Biochemist: The target is small ribosomal subunit protein bS20 from the Bacteroidota/Chlorobiota group: MANHKATKKDVRQASKRREANRYYGKTTRNAIRDQKALTDEAAYDEKLPLTISMIDKLAKRGVIHKNKAANLKSKLARKTSLKTA

The starting antibody Fv, with heavy (HC) and light (LC) chains each numbered sequentially, is: VH: EVQLLESGGGLVQPGGSLRLSCAASGFNIDDYSMSWVRQAPGKGLEWVSSISSGDGSIYYADSVKGRFTISRDNSKNTLYLQMNSLRAEDTAVYYCARHFHRTGGGEPAMGVWGQGTTVTVSS VL: QAVLTQPASLSASPGASASLTCTLRSGNKGVMMIIYWYQQKPGSPPQYLLRYLSDSSKQQGSGVPSRFSGSKDASANAGILLISGLQSEDEADYYCMIILGGARVFGGGTKLTVL

Predicted starting complex, target first:
Amino acid sequence: MANHKATKKDVRQASKRREANRYYGKTTRNAIRDQKALTDEAAYDEKLPLTISMIDKLAKRGVIHKNKAANLKSKLARKTSLKTA
Amino acid sequence: EVQLLESGGGLVQPGGSLRLSCAASGFNIDDYSMSWVRQAPGKGLEWVSSISSGDGSIYYADSVKGRFTISRDNSKNTLYLQMNSLRAEDTAVYYCARHFHRTGGGEPAMGVWGQGTTVTVSS
Amino acid sequence: QAVLTQPASLSASPGASASLTCTLRSGNKGVMMIIYWYQQKPGSPPQYLLRYLSDSSKQQGSGVPSRFSGSKDASANAGILLISGLQSEDEADYYCMIILGGARVFGGGTKLTVL
Repeated sequence: MANHKATKKDVRQASKRREANRYYGKTTRNAIRDQKALTDEAAYDEKLPLTISMIDKLAKRGVIHKNKAANLKSKLARKTSLKTA
Repeated sequence: EVQLLESGGGLVQPGGSLRLSCAASGFNIDDYSMSWVRQAPGKGLEWVSSISSGDGSIYYADSVKGRFTISRDNSKNTLYLQMNSLRAEDTAVYYCARHFHRTGGGEPAMGVWGQGTTVTVSS
Repeated sequence: QAVLTQPASLSASPGASASLTCTLRSGNKGVMMIIYWYQQKPGSPPQYLLRYLSDSSKQQGSGVPSRFSGSKDASANAGILLISGLQSEDEADYYCMIILGGARVFGGGTKLTVL
């Protein structure tokens, strides 16, 4: 019943949300790529919390499912091989 | 087996110099980031310097910057710490430490430690 | 102000739990820092225990018993090393560490006594 009254405002707001989500998705994918490219371990671990925070924000915004966010974070957190040999 | 053996410690007067060595065995030193960490008698741990296996980045604690130089010689599989302009507050046990392997990404934690070499700076 | 502050000493009974805190100075948000923990027994070099950022981003050192775990107290701006089921061999000095501008910064250490 109220759907047709809100149609133009809802379309405009949905368009702004899609544009913002596209921006945050791209920015986060770029951050993930840049994180994976770090070769210095201090730089890697110093930046990692920021990259993880960006992934968490995508999940909070509903851009990605929480299970995808968990998988991305798990891959970045690396289970370093703690080889002593 | 993986081992680190420090040497070159001793008694030195203020203003003097020493070069510490850390001989590595059981692994290639250029494959791992390496650190020096010191501990003054009865005190806590103080990080001194690191050299990264990745891009070769070198870091120093502010307390030693300009006086100490970290380096390595891959042909001798040895890490060095050249210490110049020594002060009484540099008195400590100096540990050599190997970081965890960087394959798939580096790890800044120090997983293998030597037994340490003692530096005493005293008149 | 020290970057990392640890209480100088802590005592606990065998079988109990010990909670060792590592408080970051204001201006550094502990929830955004990876916190590394080391153990040092008398006469020995330090040994790595674990690192902790969050429950989804943590790592136990090789051979470190599962009774050692990391956590954080965001309201106190602190990392926590929890040692459960305390044993006499857990009596040691414990250090936290963070990376700040490429530098490794240790806390002052906590001497844990088990008695």

Structural biologist: All structures and binding changes here come from prediction, not measurement.

Biochemist: What does HC Ser52Lys + LC Gly101Arg do?

Structural biologist: It is computed to be strongly unfavorable. In the parent sequence, HC Ser52 hydrogen-bonds to target Asp40, and the LC Gly101 backbone to target Glu46. The candidate has no reliable pose, so I can only infer that long side chains fit poorly despite their complementary charge.

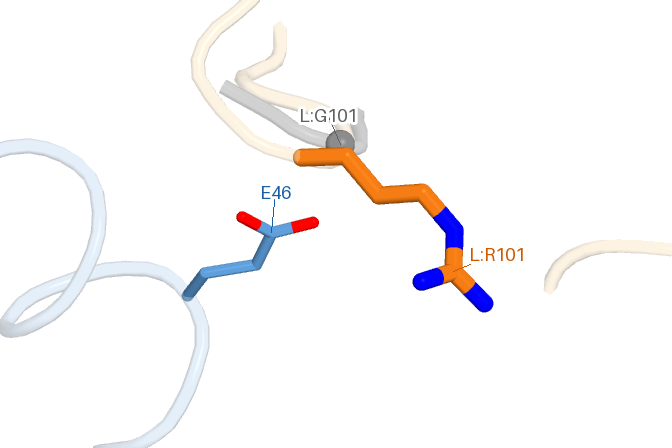
LC Gly101Arg overlaid on the parent pose near target Glu46, with old side chains gray, new ones orange and target residues blue. The close-ups each come from a single predicted structure, whose polar contacts are dashed; some don't hold up in repeat predictions, and the text doesn't count them.

Biochemist: What about HC Gly106Asp + HC Glu107Tyr + LC Leu53Ile + LC Ile99Arg?

Structural biologist: That scores far below the parent sequence, without a dependable pose. Neither HC position has a steady contact beforehand, while LC Leu53 rests on target Pro49 and LC Ile99 on target Ala42 and Glu46. Disturbing that packing may contribute.

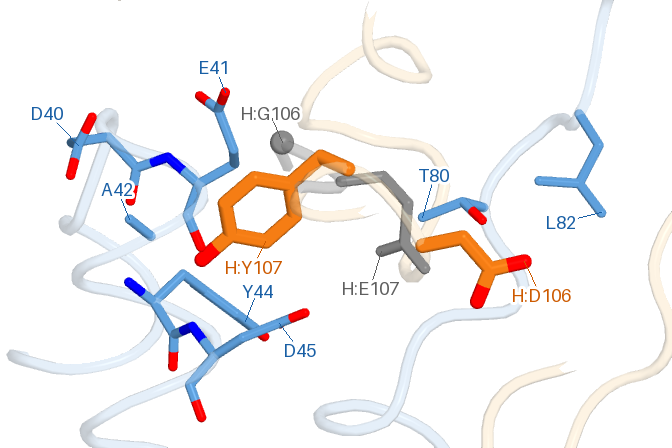
HC Gly106Asp + HC Glu107Tyr overlaid on the parent pose near target Glu41, Tyr44 and Asp45.

Biochemist: And HC Glu107Gly + HC Pro108Arg?

Structural biologist: The predicted effect is strongly negative. Neither original CDR-H3 residue contacts the target consistently, and the candidate cannot be placed reliably, so contacts leave this unexplained.

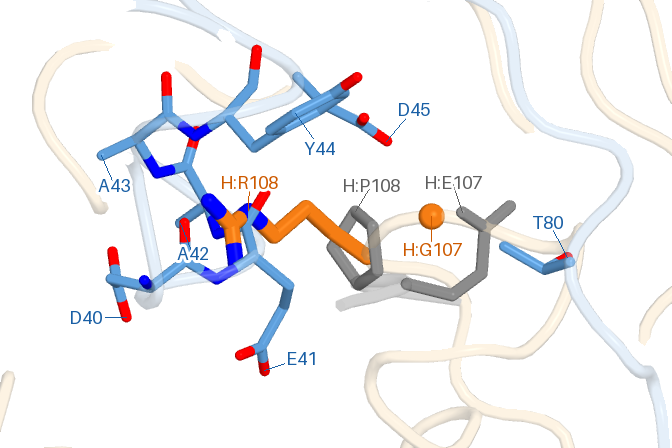
HC Glu107Gly + HC Pro108Arg superimposed on the parent pose near target Glu41, Ala42 and Asp45.

Biochemist: How does HC Gly104Asp + HC Gly105Arg + HC Val112Ala + LC Ile34Lys fare?

Structural biologist: It comes out far behind in the prediction, with an uncertain pose. Of the original residues, only LC Ile34 has steady contacts, against target Asp45 and Pro49. Lysine may suit that packing poorly, or losing the glycines may constrain CDR-H3.

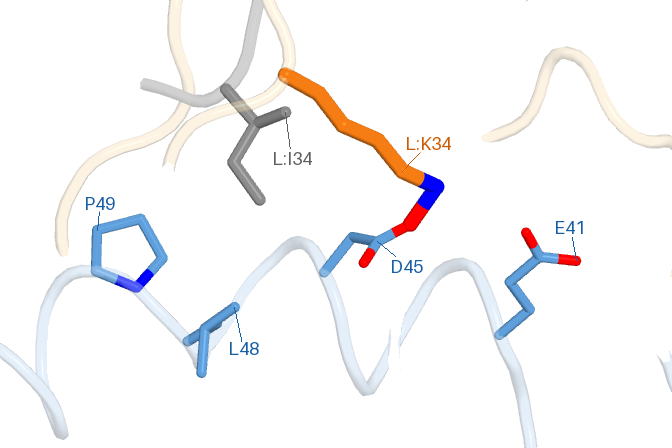
LC Ile34Lys beside target Glu41, Asp45, Leu48 and Pro49.

Biochemist: What happens with HC Arg102Leu + HC Glu107Gly?

Structural biologist: It is expected to enhance affinity and becomes the parent sequence. HC Arg102 grazes target Thr39, whereas leucine grazes target Glu41. HC Gly107 gains light contact with target Glu41 and Asp45. Removing a carboxylate near those acids plausibly eases repulsion, although the same substitution does not rescue the candidate carrying HC Pro108Arg.

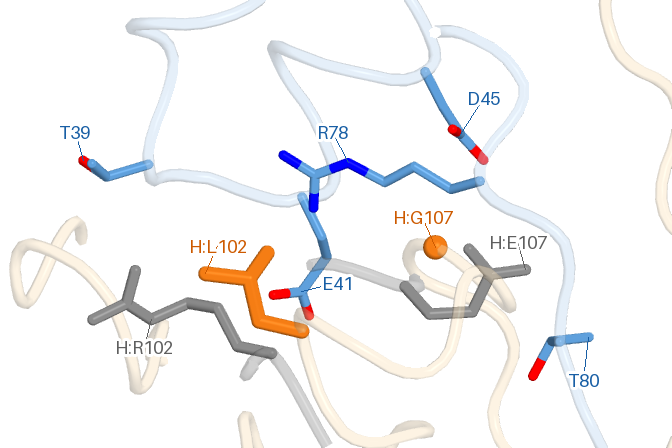
HC Arg102Leu + HC Glu107Gly near target Thr39, Glu41 and Asp45.

Biochemist: What about HC Asp55Ser + HC Gly104Ser?

Structural biologist: The predicted effect is neutral, so the parent sequence stays. HC Asp55 hydrogen-bonds and packs with target Thr39 but lies near the like-charged target Asp40. Serine loses both attraction and repulsion, which may cancel. HC Ser104 loses only a faint contact with target Thr80.

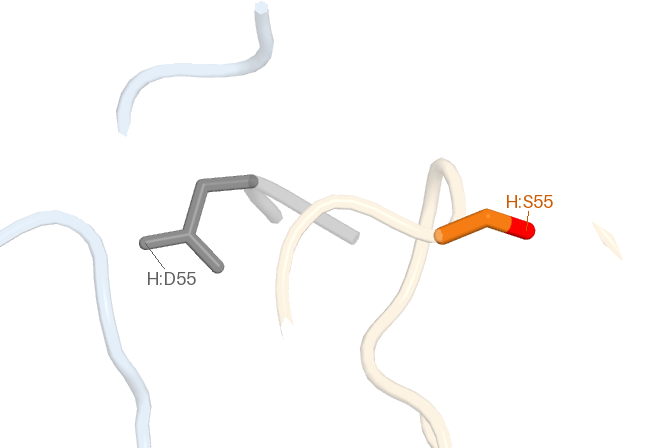
HC Asp55Ser with the parent overlaid on the new pose and no target residue close enough to draw.

Biochemist: And HC Phe100Val + LC Ser57Ile + LC Leu100His + LC Gly101Asn?

Structural biologist: This comes out ahead in the prediction, and all four carry forward. LC Ser57 only skims the target, whereas isoleucine packs against target Ile52, Lys73 and Ala77. That added nonpolar contact is a plausible cause, though not isolated. HC position 100 still lacks steady contact, LC His100 still brushes target Glu46, and LC Asn101 keeps the backbone bond to it. Elsewhere, HC Thr103 gains packing against target Thr80, and LC Arg51 bonds to the target Ala77 backbone.

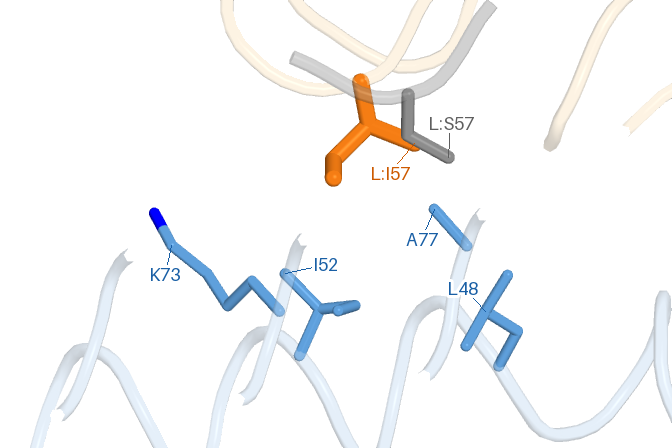
LC Ser57Ile among target Leu48, Ile52, Lys73 and Ala77.

Biochemist: How about HC Gly54Ala + HC Ser57Phe + LC Arg51Gly + LC Ile99Leu?

Structural biologist: It is expected to reduce affinity sharply. LC Leu99 preserves packing against target Ala42, Asp45 and Glu46, and both HC positions remain marginal contacts. However, LC Gly51 loses the bond to target Ala77, HC His99 releases target Glu41, and HC Asp55 stops packing against target Thr39. Those losses probably outweigh LC Met32's new contact with target Ser53.

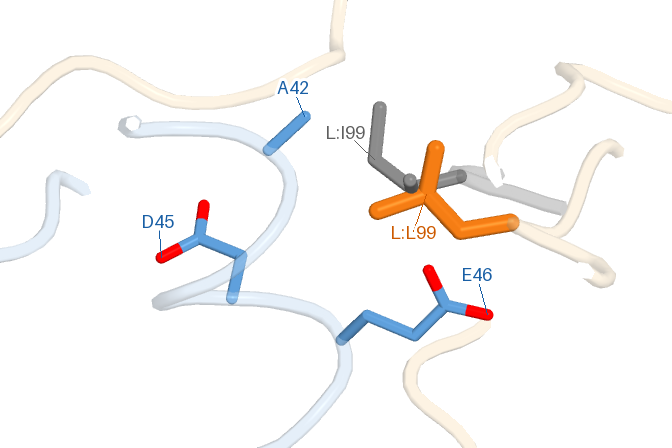
LC Ile99Leu beside target Ala42, Asp45 and Glu46.

Biochemist: What does HC Asp30Tyr + HC His99Asp + HC Pro108Ile + LC Leu53Asp give?

Structural biologist: It scores far below the parent sequence, with no trustworthy pose. Beforehand, the HC Asp30 backbone bonds to target Lys83, HC His99 bonds to target Glu41, and HC Pro108 and LC Leu53 rest on target Asp45 and Pro49, respectively. The new aspartates would face an acid and a nonpolar ring, both likely mismatches.

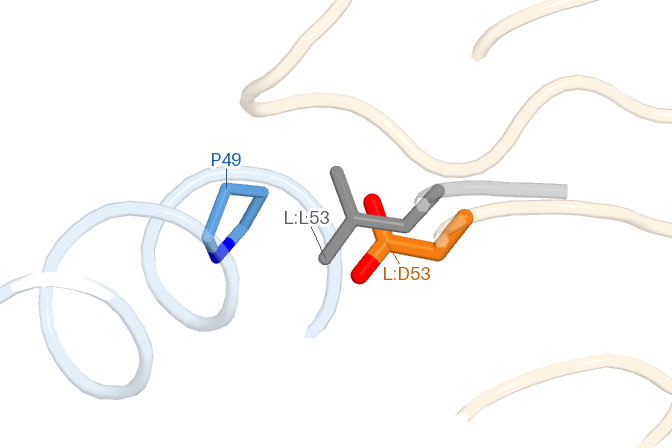
LC Leu53Asp overlaid on the parent pose beside target Pro49.

Biochemist: And HC Ser33Met + HC Leu102Ile + LC Arg51Glu + LC Arg104Lys?

Structural biologist: That is computed to be highly unfavorable, and its placement is unresolved. In the parent sequence, target Glu41 takes a hydrogen bond from HC Ser33 and a salt bridge from LC Arg104, while HC Leu102 meets target Leu82. Methionine cannot replace the hydroxyl, and glutamate cannot donate LC Arg51's bond to target Ala77. Either could matter.

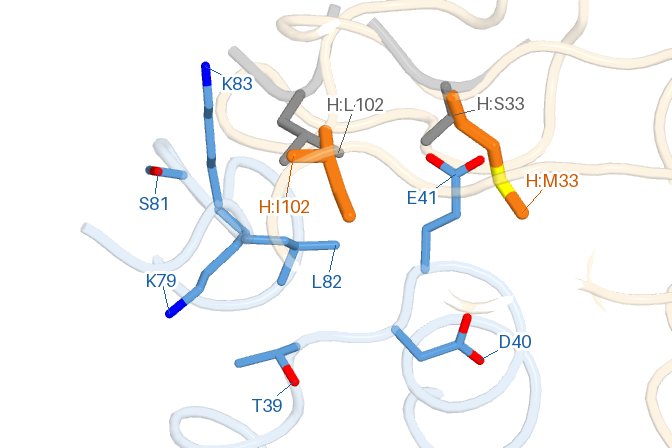
HC Ser33Met + HC Leu102Ile superimposed on the parent pose near target Glu41 and Leu82.

Biochemist: What about HC Ser33Tyr + HC Pro108Asn?

Structural biologist: It falls far behind in the prediction. HC Asn108 replaces proline's packing with hydrogen bonds to target Asp45 and the Glu41 backbone. But HC Tyr33 merely packs against target Glu41, losing serine's bond, and HC His99 loses that glutamate too. The new bonds apparently cannot compensate.

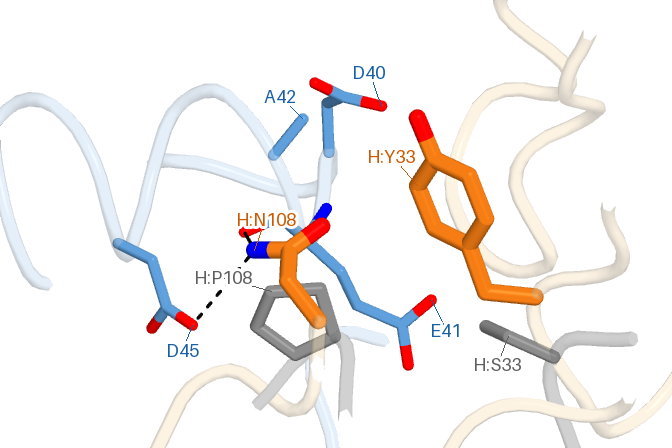
HC Ser33Tyr + HC Pro108Asn near target Glu41 and Asp45.

Biochemist: How does HC His99Asn + HC Pro108Arg compare?

Structural biologist: Its predicted effect is negative. HC Asn99 keeps a hydrogen bond to target Glu41 without histidine's packing, and HC Arg108 loses proline's contact with target Asp45 despite the opposite charge. The pose shifts, breaking bonds to target Thr39 and Ala77. Shape may matter more than charge here.

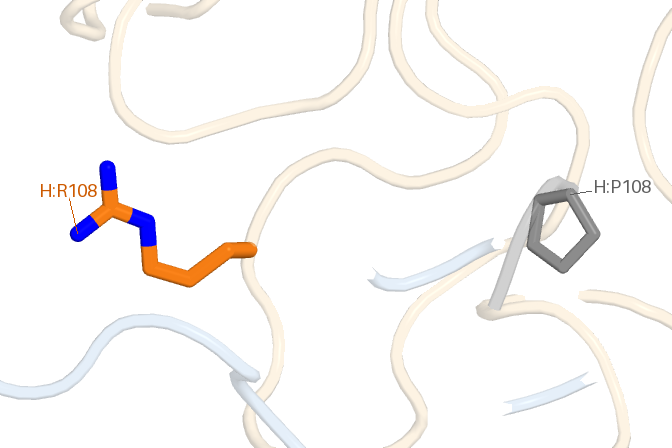
HC Pro108Arg with the parent overlaid on the new pose and no target residue within drawing range.

Biochemist: And HC Leu102Gly + LC Ile34Tyr?

Structural biologist: It scores about level with the parent sequence and is not kept. HC Gly102 gives up packing against target Leu82, while LC Tyr34 retains target Asp45 and trades Pro49 for Leu48. HC Ser52 gains a bond to target Asp40, perhaps offsetting lost contacts with target Lys73 and Ala77.

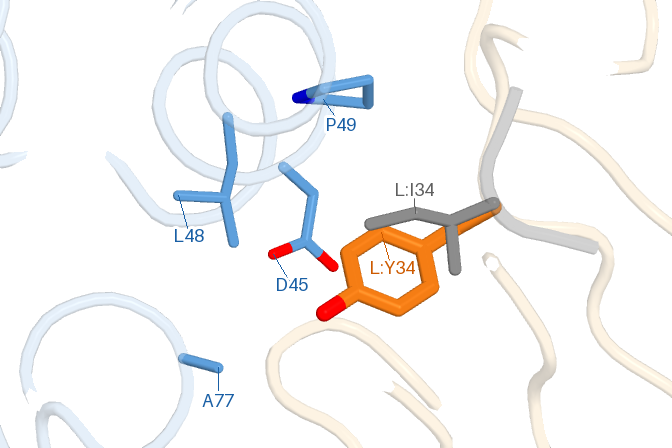
LC Ile34Tyr among target Asp45, Leu48, Pro49 and Ala77.

Biochemist: What happens with HC Pro108Thr + LC Ile34Val + LC Ile57Gln + LC His100Ala?

Structural biologist: This is expected to reduce affinity. HC Thr108 bonds to target Asp45 and LC Gln57 to the target Lys73 backbone, each in place of packing, and the shorter LC Val34 loses target Pro49. LC Ala100 still only grazes target Glu46, while HC Asp55 releases target Thr39. The added polar contacts seem a poor exchange.

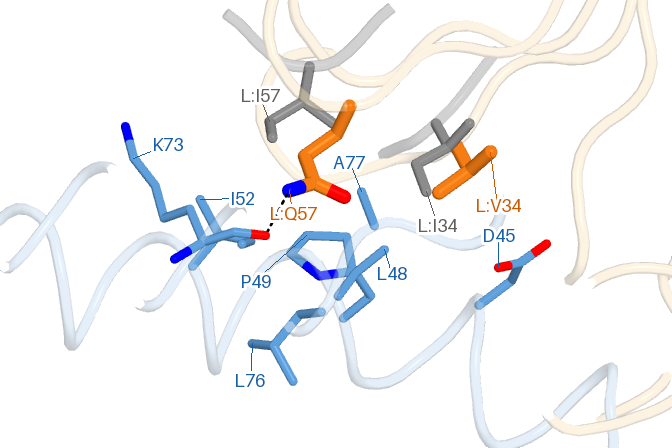
LC Ile34Val + LC Ile57Gln near target Asp45, Pro49, Ile52 and Lys73.

Biochemist: How about HC Leu102Asp + LC Gly102Lys?

Structural biologist: It is computed to be roughly neutral, leaving the parent sequence unchanged. HC position 102 moves its packing from target Leu82 to Thr80. LC Lys102 keeps the backbone bond to target Glu46 and adds packing against target Ala42 and Ala43. Both positions look tolerant, unless their effects cancel.

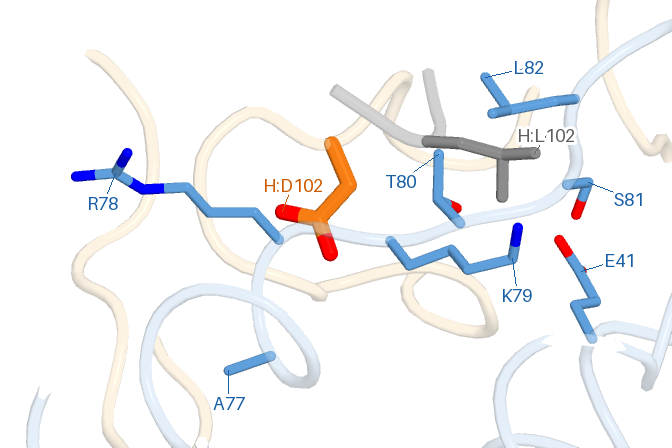
HC Leu102Asp near target Glu41, Thr80 and Leu82.

Biochemist: And HC Gly54Tyr + HC His99Lys + HC Thr103His + LC Arg51Tyr?

Structural biologist: The predicted effect is heavily negative. HC Tyr54 packs against target Thr39, Leu82 and Thr84, which glycine hardly reaches, and HC His103 retains target Thr80. Yet HC Lys99 loses the hydrogen bond to target Glu41, and LC Tyr51 the one to target Ala77. Extra bulk apparently cannot replace those bonds.

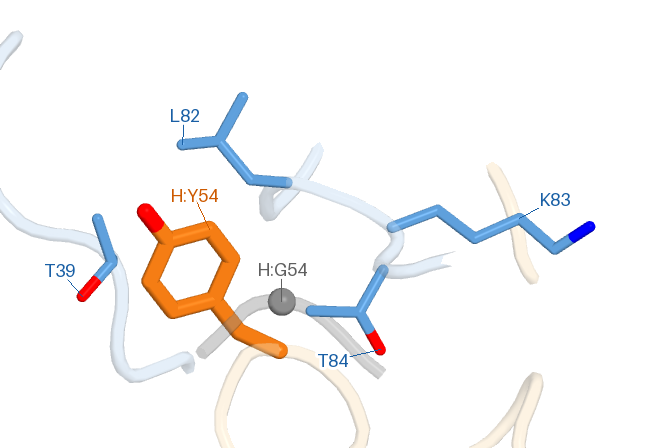
HC Gly54Tyr beside target Thr39, Leu82, Lys83 and Thr84.

Biochemist: What does HC Ser52Lys + HC Gly54Ile + LC Ser56Asp + LC Arg104Ile do?

Structural biologist: It comes out far behind in the prediction. LC Asp56 gains a salt bridge to target Lys73 and HC Ile54 packs against target Thr39, while HC position 52 remains a glancing contact. But LC Ile104 loses the salt bridge to target Glu41, and the pose shifts, separating HC Asp55 from target Thr39. Those losses may dominate.

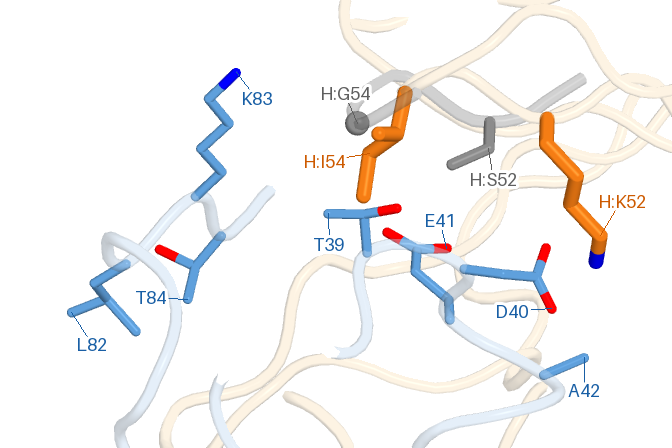
HC Ser52Lys + HC Gly54Ile near target Thr39, Asp40 and Ala42.

Biochemist: What about HC Val100Phe + LC His100Gln?

Structural biologist: It scores above the parent sequence and replaces it. The restored HC Phe100 brushes target Glu41, where valine has no steady contact, and LC Gln100 grazes target Glu46 as histidine does. The benefit may be indirect: the pose shifts, HC Ser52 bonds to target Asp40, and HC Leu102 packs against target Glu41 and Thr80. Meanwhile, HC Asp55 loses target Thr39, and HC Tyr59 stops packing against target Asp40.

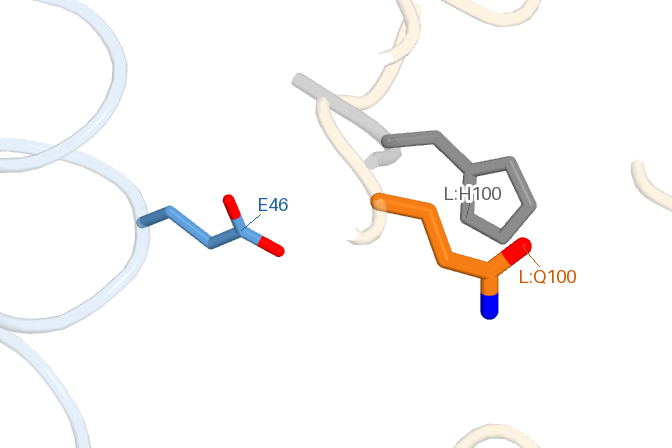
LC His100Gln beside target Glu46.

Biochemist: Which design is best overall?

Structural biologist: That last candidate, which scores far above the start. It carries HC Arg102Leu + HC Glu107Gly + LC Ser57Ile + LC Leu100Gln + LC Gly101Asn and has a confidently predicted interface: VH: EVQLLESGGGLVQPGGSLRLSCAASGFNIDDYSMSWVRQAPGKGLEWVSSISSGDGSIYYADSVKGRFTISRDNSKNTLYLQMNSLRAEDTAVYYCARHFHLTGGGGPAMGVWGQGTTVTVSS VL: QAVLTQPASLSASPGASASLTCTLRSGNKGVMMIIYWYQQKPGSPPQYLLRYLSDSIKQQGSGVPSRFSGSKDASANAGILLISGLQSEDEADYYCMIIQNGARVFGGGTKLTVL

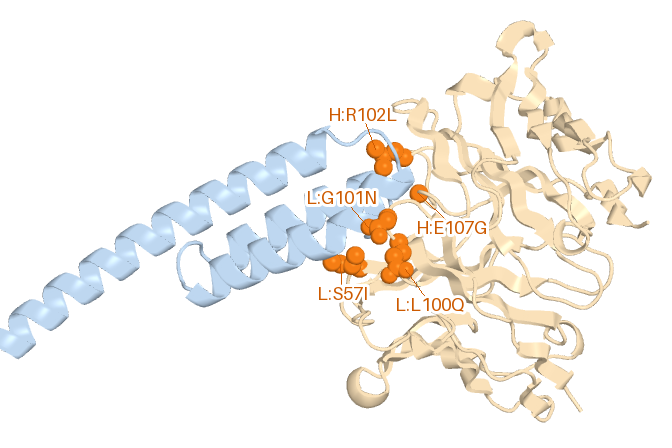
The final complex, with the target pale blue, the binder pale orange and side chains differing from the start as orange spheres.

Biochemist: So what does this target want from a binder?

Structural biologist: The predictions favor well-placed donors for its acids: HC Ser52 for target Asp40, HC Ser33 and HC His99 for target Glu41, and the backbones of LC Asn101 and LC Gly102 for target Glu46. Target Asp45 takes LC Tyr36 and LC Arg51, whose side chain forms a salt bridge.

They also favor nonpolar packing: LC Met32, LC Ile34 and LC Leu53 around target Pro49, LC Ile57 against target Ile52 and Leu82, and HC Pro108 against target Glu41, Ala42 and Asp45. Position 102 appears tolerant in both chains.

They disfavor candidates that replace HC Ser33, HC His99, HC Pro108, LC Arg51 or LC Arg104, enlarge HC Ser52 or HC Gly54, or put charge beside target Pro49. Because the substitutions come in groups, each single-position preference remains an inference.